# Reviewing an antibody interface with ribosomal protein bS20

The site on small ribosomal subunit protein bS20, from an Acidobacteriota bacterium, poses a problem of charge. Its helices are crowded with arginines, interspersed with histidines, a few nonpolar side chains and a glutamate. A binder has to cover this surface while compensating the charged groups for the water they lose.

Target sequence: MPNVKSAEKRMRQNVRRRSNNRRRRSEMRTEIKRFRQLLSDKKVDDARDVLKGVYSVIDRTAQHGVIHSNTAARYKSRLAKHLNESAS

Starting antibody Fv: VH: EVQLVQSGAEVKKPGASVKVSCKASGYTFTSNDMHWVRQAPGQGLEWIGGIDPANGNAFYRRKFQGRVTMTADTSTSTVYMELSSLRSEDTAVYYCAREDDIYPGVLDYWGQGTLVTVSS VL: DVQVTQSPSSLSASVGDRVTITCRSSQSIDYSGGDRGLSWYLHKPGKAPQLLIYEIDARASGVPDRFSGSGSGTDFTLTISSLQPEDFATYYCQQHYGRSITFGQGTKVEIK

The predicted pose of the binder on its target:
């Protein structure tokens, strides 16, 4: 019976890990959405002011292994591009 | 707010070419790639290719390479898709679709579609 | 080139039913992003397709809570928790790899 109890423990740990990763992705997406909303509202200076915080959330999400480092770099590059094109 | 408005229906003979337009409004035109997707009668969605309007670089599904050309005109915020050497199996509704500015490959807004009919 | 296959090709269901559509990719996709991602679309005849789910499990703006996405590896699921009359449509999963996009063949959902 030890294999059954070990499998049950691994299942519970996997559920918690997936829930934490989903929460971290959702938090990152919320901060990206906040930045995009500021640009949509023509609040370019406010968007610029929050950008470093958005980068920090993206980087922490990658540090926890929730997204690849390449994905984090891509998101940051696309955010910067959007800011620059909105500031023109 | 975001709108993609396409040109009207076309009827073409085999061997001809068709050029469909997609005029974008409600966002910064150069911040998003634009894609083209078609649906033939009774069939599913089929990706054709896309273009980055900031630099004019287009990329095509291999199946269409050599027959399709995509261009963008930033002065009118319009993307064009031209398909040449038309065959009856090219009969379809053609959609333009905008790629999300952050999440690659996500088509968040679509045009109304343009019916292209190829018949002899 | 990545292939995606949906199951079933069609189904009939009643209002209020829980509906599950599966999508299988020939290449692994996970929440870590990489070069690949998975999305779901709704398409009604005579209308433009509509984005429902992106990045496996994120709902697009304005999409009701009854729609959810899940999955990892090669197996993905769109769930409609309580089918409504307006949910009669064909549903497509879509994968991207780099700049390339591939759609599943579609799942037609018919209301009984």

Every structure and every verdict on binding here comes from prediction, not measurement. Numbering is sequential along each chain, and antibody residues are marked heavy or light.

At the start, heavy I102 in CDR-H3 lies against target I32, R36, Y75, R78 and L79. Heavy E99 forms a salt bridge with target R78, and heavy D100 and D101 with R36. Light CDR-L1 meets the target around H68, T71 and R74, while light D57 in CDR-L2 pairs with target R22, R25 and R29. Each mutant is compared with its parent, the best design so far, and its mutations carry forward only if it ranks higher.

## Heavy Y103D

Heavy Y103D ranks about level with the parent. This CDR-H3 tyrosine rests against target Y75, whereas the aspartate forms salt bridges with R25 and R29. Although the charges match, the new pairs may only repay the lost packing and the cost of stripping water from a carboxylate.

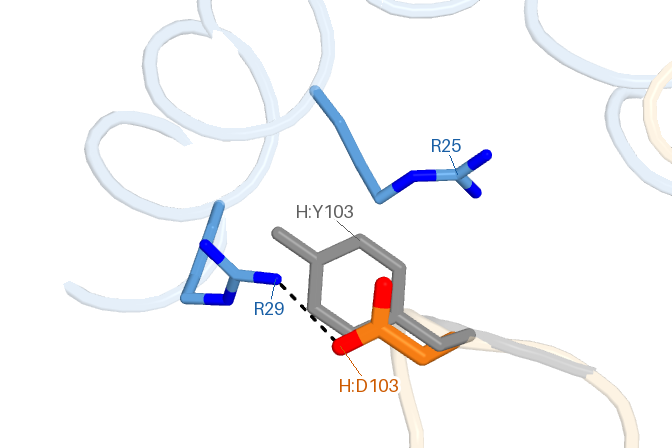
Heavy Y103D near target R25 and R29, with the parent overlaid on the mutant's pose; in close-ups the old side chain is gray, the new one orange and target residues blue. Dashes in these pictures mark polar contacts in a single prediction; the text follows the consensus of the predictions, so the two can differ.

## Heavy T30I and light G34A

Together, heavy T30I and light G34A leave the ranking essentially unchanged. Heavy T30 in CDR-H1 gives up its hydrogen bond to target E85, and light G34 in CDR-L1 its backbone hydrogen bond to T71. Both replacements merely graze the target. Heavy S31 picks up the bond to E85, which may cushion the loss.

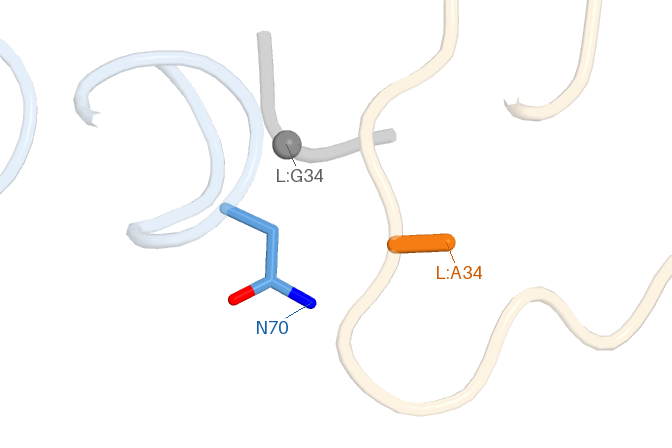
Light G34A beside target N70, with the parent overlaid on the mutant's pose.

## Light G37S and light S100T

The mutant carrying light G37S and S100T ranks alongside the parent. Neither position, in CDR-L1 and CDR-L3 respectively, holds a lasting contact with the target before or after, which probably explains the tolerance.

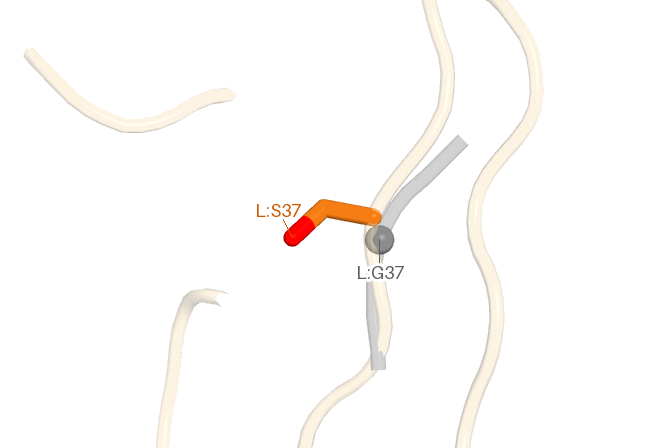
Light G37S, with no target residue near enough to draw.

## Light G34N

Light G34N makes no appreciable difference to the ranking. The glycine's backbone hydrogen bond to target T71 disappears, and the asparagine finds no regular partner. As with alanine, that bond looks dispensable in the starting design.

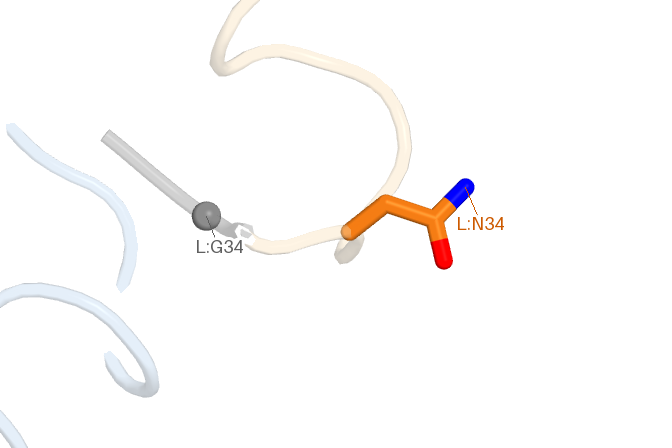
Light G34N, with the parent overlaid on the mutant's pose and no target residue in range.

## Heavy D101E and light I29V

Combining heavy D101E with light I29V is predicted to destabilize the complex. In the parent, heavy D101 pairs with target R36, hydrogen-bonds to H82 and has a backbone hydrogen bond with R78; light I29 in CDR-L1 makes no consistent contact. The mutant cannot be placed reliably. The longer acid may fit poorly, or the valine may alter support for its loop.

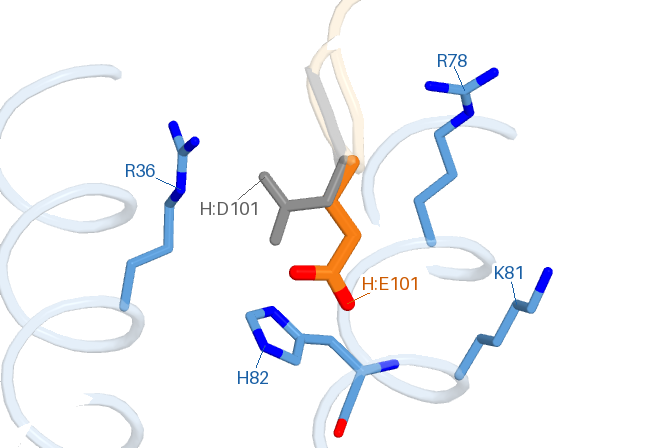
Heavy D101E superimposed on the parent's pose, near target R36, R78, K81 and H82.

## Heavy E99Y and light S32Y

With heavy E99Y and light S32Y, the ranking holds roughly steady. The heavy mutation removes a salt bridge to target R78, and the light one removes contacts with I67, H68 and T71. Neither tyrosine settles on the target. The pose shifts, bringing heavy Y103 against target R29 and light E55 into a salt bridge with R22. These gains may compensate, although light R99 also approaches the like-charged target R78.

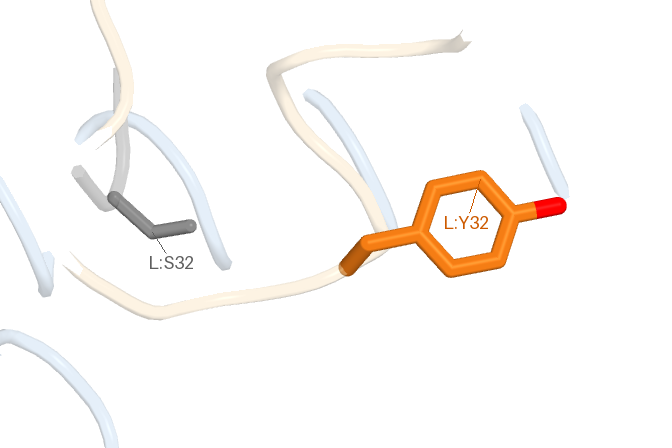
Light S32Y, with the parent overlaid on the mutant's pose and no target residue close by.

## Heavy I102R

Heavy I102R ranks far lower than the parent. The isoleucine nestles among target I32, Y75, L79, R36 and R78, while the arginine mutant has no dependable pose. A likely reason is that a long cation cannot replace compact nonpolar packing between two target arginines.

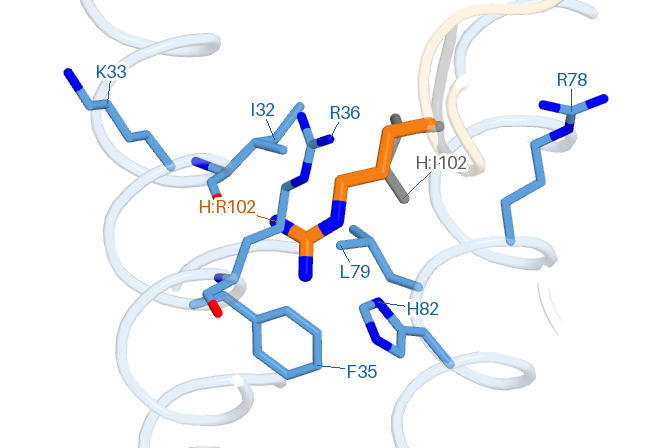
Heavy I102R superimposed on the parent's pose, among target residues including I32, R36, R78 and L79.

## Heavy P104D

Heavy P104D is predicted to stabilize the complex, and this mutant becomes the parent. The CDR-H3 proline simply leans on target R74 and R78, whereas aspartate forms salt bridges with both. Answering two charges from one position plausibly explains the gain. The pose also shifts, adding a hydrogen bond from heavy S31 to target E85 and backbone hydrogen bonds from heavy I102 to R78 and light G33 to T71.

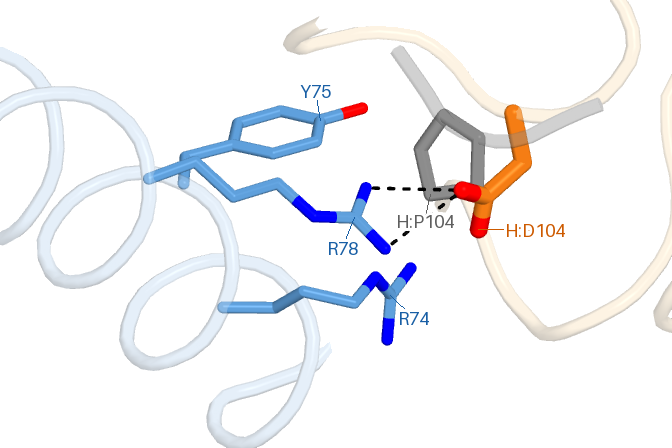
Heavy P104D with target R74, Y75 and R78.

## Heavy Y103D and heavy D104Y

A large drop in rank follows heavy Y103D and D104Y, which exchange neighboring side chains. The swap takes the ring from the position touching target Y75 and the acid from the one bridging R74 and R78, and no trustworthy pose emerges. Net charge is unchanged, so placement appears to matter more than composition.

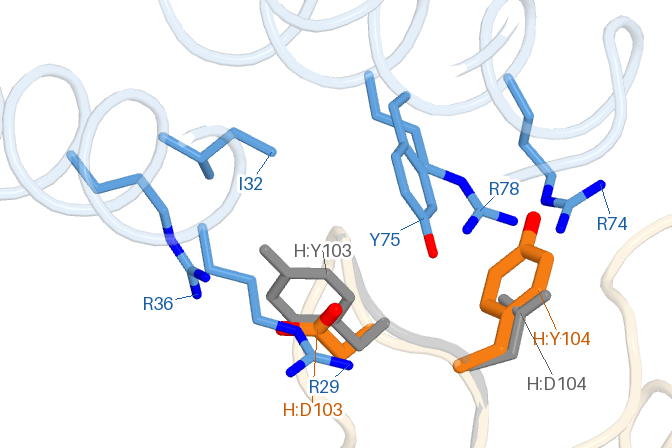
Heavy Y103D and D104Y superimposed on the parent's pose, with target R29, I32, R36, R74, Y75 and R78.

## Light G34I

Light G34I is predicted to destabilize the complex severely. The glycine only brushes target T71 and R74 in this parent, and the mutant's placement is uncertain. A bulky, β-branched residue may crowd the interface or strain the loop. Alanine and asparagine are tolerated in the starting design, so either side-chain shape or the shifted pose could account for the difference.

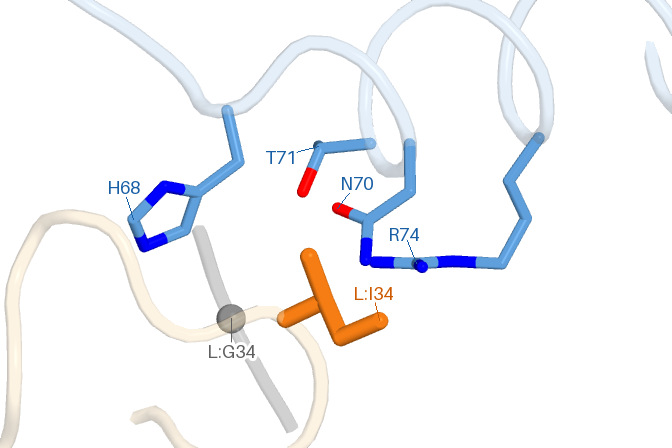
Light G34I superimposed on the parent's pose, near target H68, N70, T71 and R74.

## Heavy D104P and light G33N

Reverting with heavy D104P while adding light G33N ranks lower. Proline touches target R74 but cannot replace the salt bridges to R74 and R78. In CDR-L1, asparagine loses the glycine's backbone hydrogen bonds to target T71 and R74, and light S32 loses its backbone bond to H68 as the pose shifts. The result fits the value of heavy D104, though either mutation may contribute.

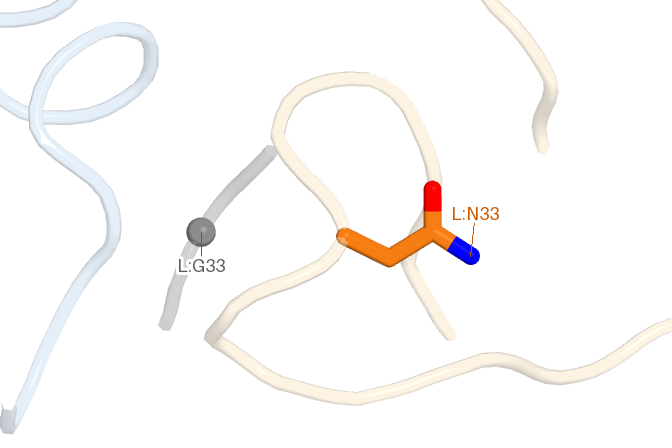
Light G33N, with the parent overlaid on the mutant's pose and no target residue near enough to show.

## Heavy I102V

Heavy I102V ranks below the parent. Isoleucine contacts target R36, Y75, R78 and L79, but the valine lies against R25, M28 and R29 in a different pose. That one methylene has this effect suggests the isoleucine's fit helps locate the whole antibody.

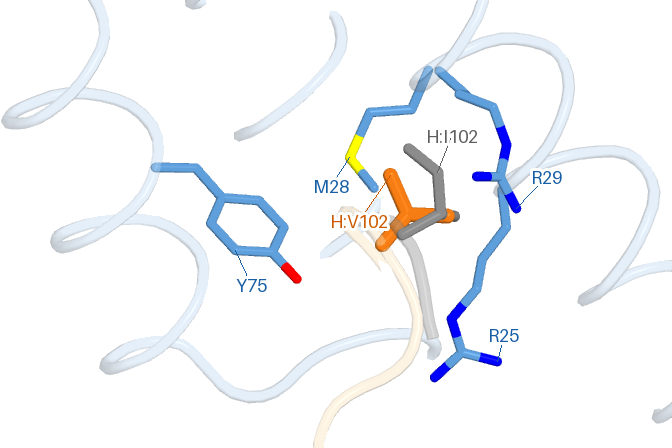
Heavy I102V with target R25, M28, R29 and Y75, the parent overlaid on the mutant's pose.

## Heavy D101R

Heavy D101R ranks higher and is carried forward. Aspartate pairs with target R36; arginine instead pairs with E85 and lies along H82, retaining a hydrogen bond to that histidine. Its reach and charge seem to suit this acidic spot on a basic surface. The gain comes despite lost hydrogen bonds from heavy S31 to target E85 and from light G33 to T71 and R74.

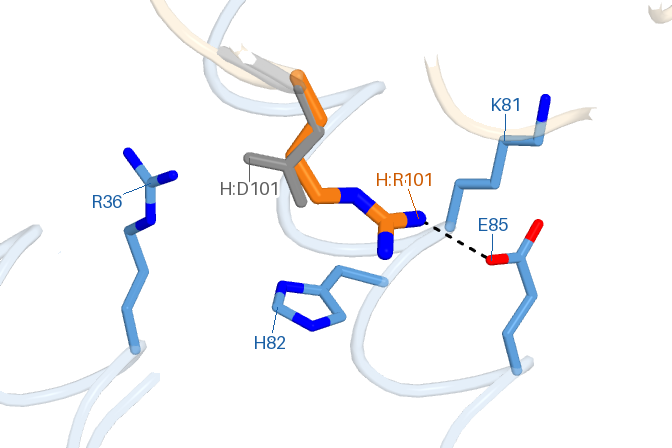
Heavy D101R with target R36, K81, H82 and E85.

## Light G33K and light A58G

Light G33K and A58G together are predicted to stabilize the complex, and both join the parent. The lysine skims target H68 and N70 where glycine has no lasting contact, while removing the CDR-L2 methyl group reduces contact with target R29.

The benefit may be indirect. Light S32 and G34 gain backbone hydrogen bonds to target H68 and R74 respectively, and light Y54 settles against R29, although heavy R101 loses its hydrogen bond to H82. Neither mutation can be credited alone.

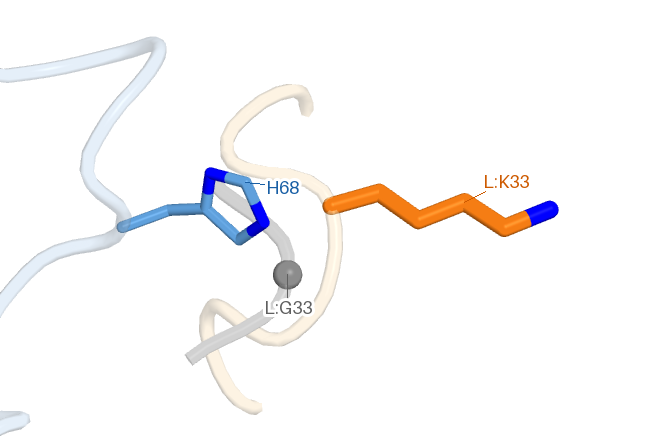
Light G33K beside target H68, with the parent overlaid on the mutant's pose.

## Heavy A58T and heavy R101E

The heavy A58T and R101E mutant ranks much lower. Heavy position 58, in CDR-H2, has no persistent target contact with either residue. The glutamate still touches target H82 and hydrogen-bonds to it, but the salt bridge to E85 is gone. The pose shifts, and light S32 and G34 lose backbone bonds to target H68 and T71. Placing an acid near E85 is a plausible cause, though it is not isolated here.

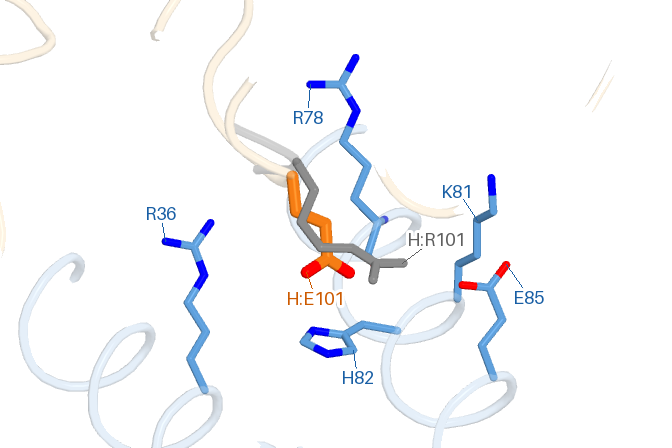
Heavy R101E with target R36, R78, K81, H82 and E85.

## Heavy R101D and light G58A

Two reversions, heavy R101D and light G58A, are predicted to destabilize the complex greatly. Aspartate trades the salt bridge with target E85 for one with R36, and alanine rests on R29 again. Heavy S31 regains its bond to E85, but light S32 and G34 lose their backbone bonds to target H68 and T71. This agrees with a preference for heavy R101, although the alanine may share responsibility.

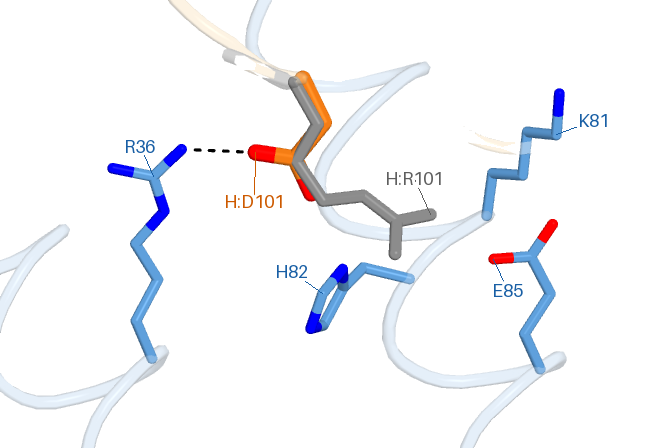
Heavy R101D with target R36, K81, H82 and E85.

## Light Y54W

Light Y54W roughly ties with the parent, so tyrosine stays. Either ring at this framework position lies against target R29, and the mutant loses the backbone bond between light S32 and target H68. The larger aromatic surface brings no evident advantage.

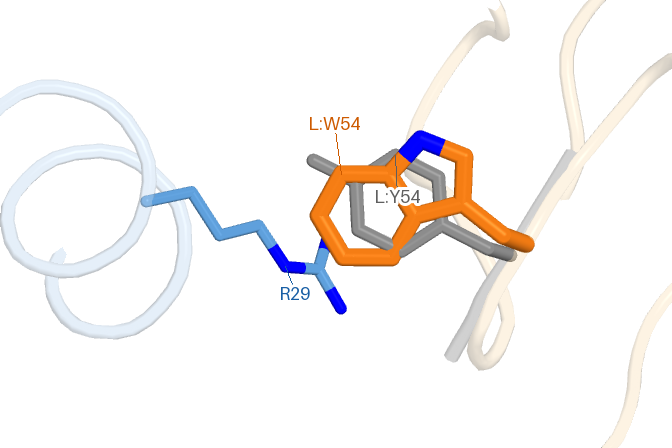
Light Y54W beside target R29.

## The final design: heavy D101R and P104D, light G33K and A58G

The best design carries these four mutations and ranks far higher than the start, with a confidently predicted interface.

Final sequence: VH: EVQLVQSGAEVKKPGASVKVSCKASGYTFTSNDMHWVRQAPGQGLEWIGGIDPANGNAFYRRKFQGRVTMTADTSTSTVYMELSSLRSEDTAVYYCAREDRIYDGVLDYWGQGTLVTVSS VL: DVQVTQSPSSLSASVGDRVTITCRSSQSIDYSKGDRGLSWYLHKPGKAPQLLIYEIDGRASGVPDRFSGSGSGTDFTLTISSLQPEDFATYYCQQHYGRSITFGQGTKVEIK

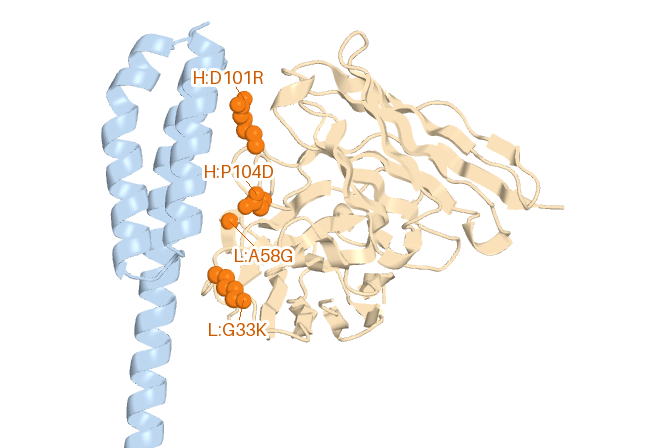
The final complex, with the target pale blue, the antibody pale orange and side chains that differ from the start as orange spheres.

## What this target wants from a binder

The predictions favor a CDR-H3 with isoleucine at heavy 102, fitted against target R36, Y75, R78 and L79, and charges matched to their immediate neighbors. Heavy D104 pairs with target R74 and R78, while heavy R101 reaches H82 and E85. Heavy Y103 covers target I32 and Y75, though aspartate does about as well there in the starting design.

Heavy D100 pairs with target R36, and light D57 with R22, R25 and R29, but neither is tested by mutation. Tyrosine or tryptophan serves at light 54 against target R29. CDR-L1 contributes backbone hydrogen bonds through light S32 and G34 to target H68, T71 and R74, and light K33 and G58 are favored as a pair.

The predictions argue against arginine or valine at heavy 102, isoleucine at light 34, exchanging heavy Y103 and D104, and returning an acid to heavy 101. Even on this arginine-rich target, they favor acids only at well-placed positions, and a positive side chain facing target E85.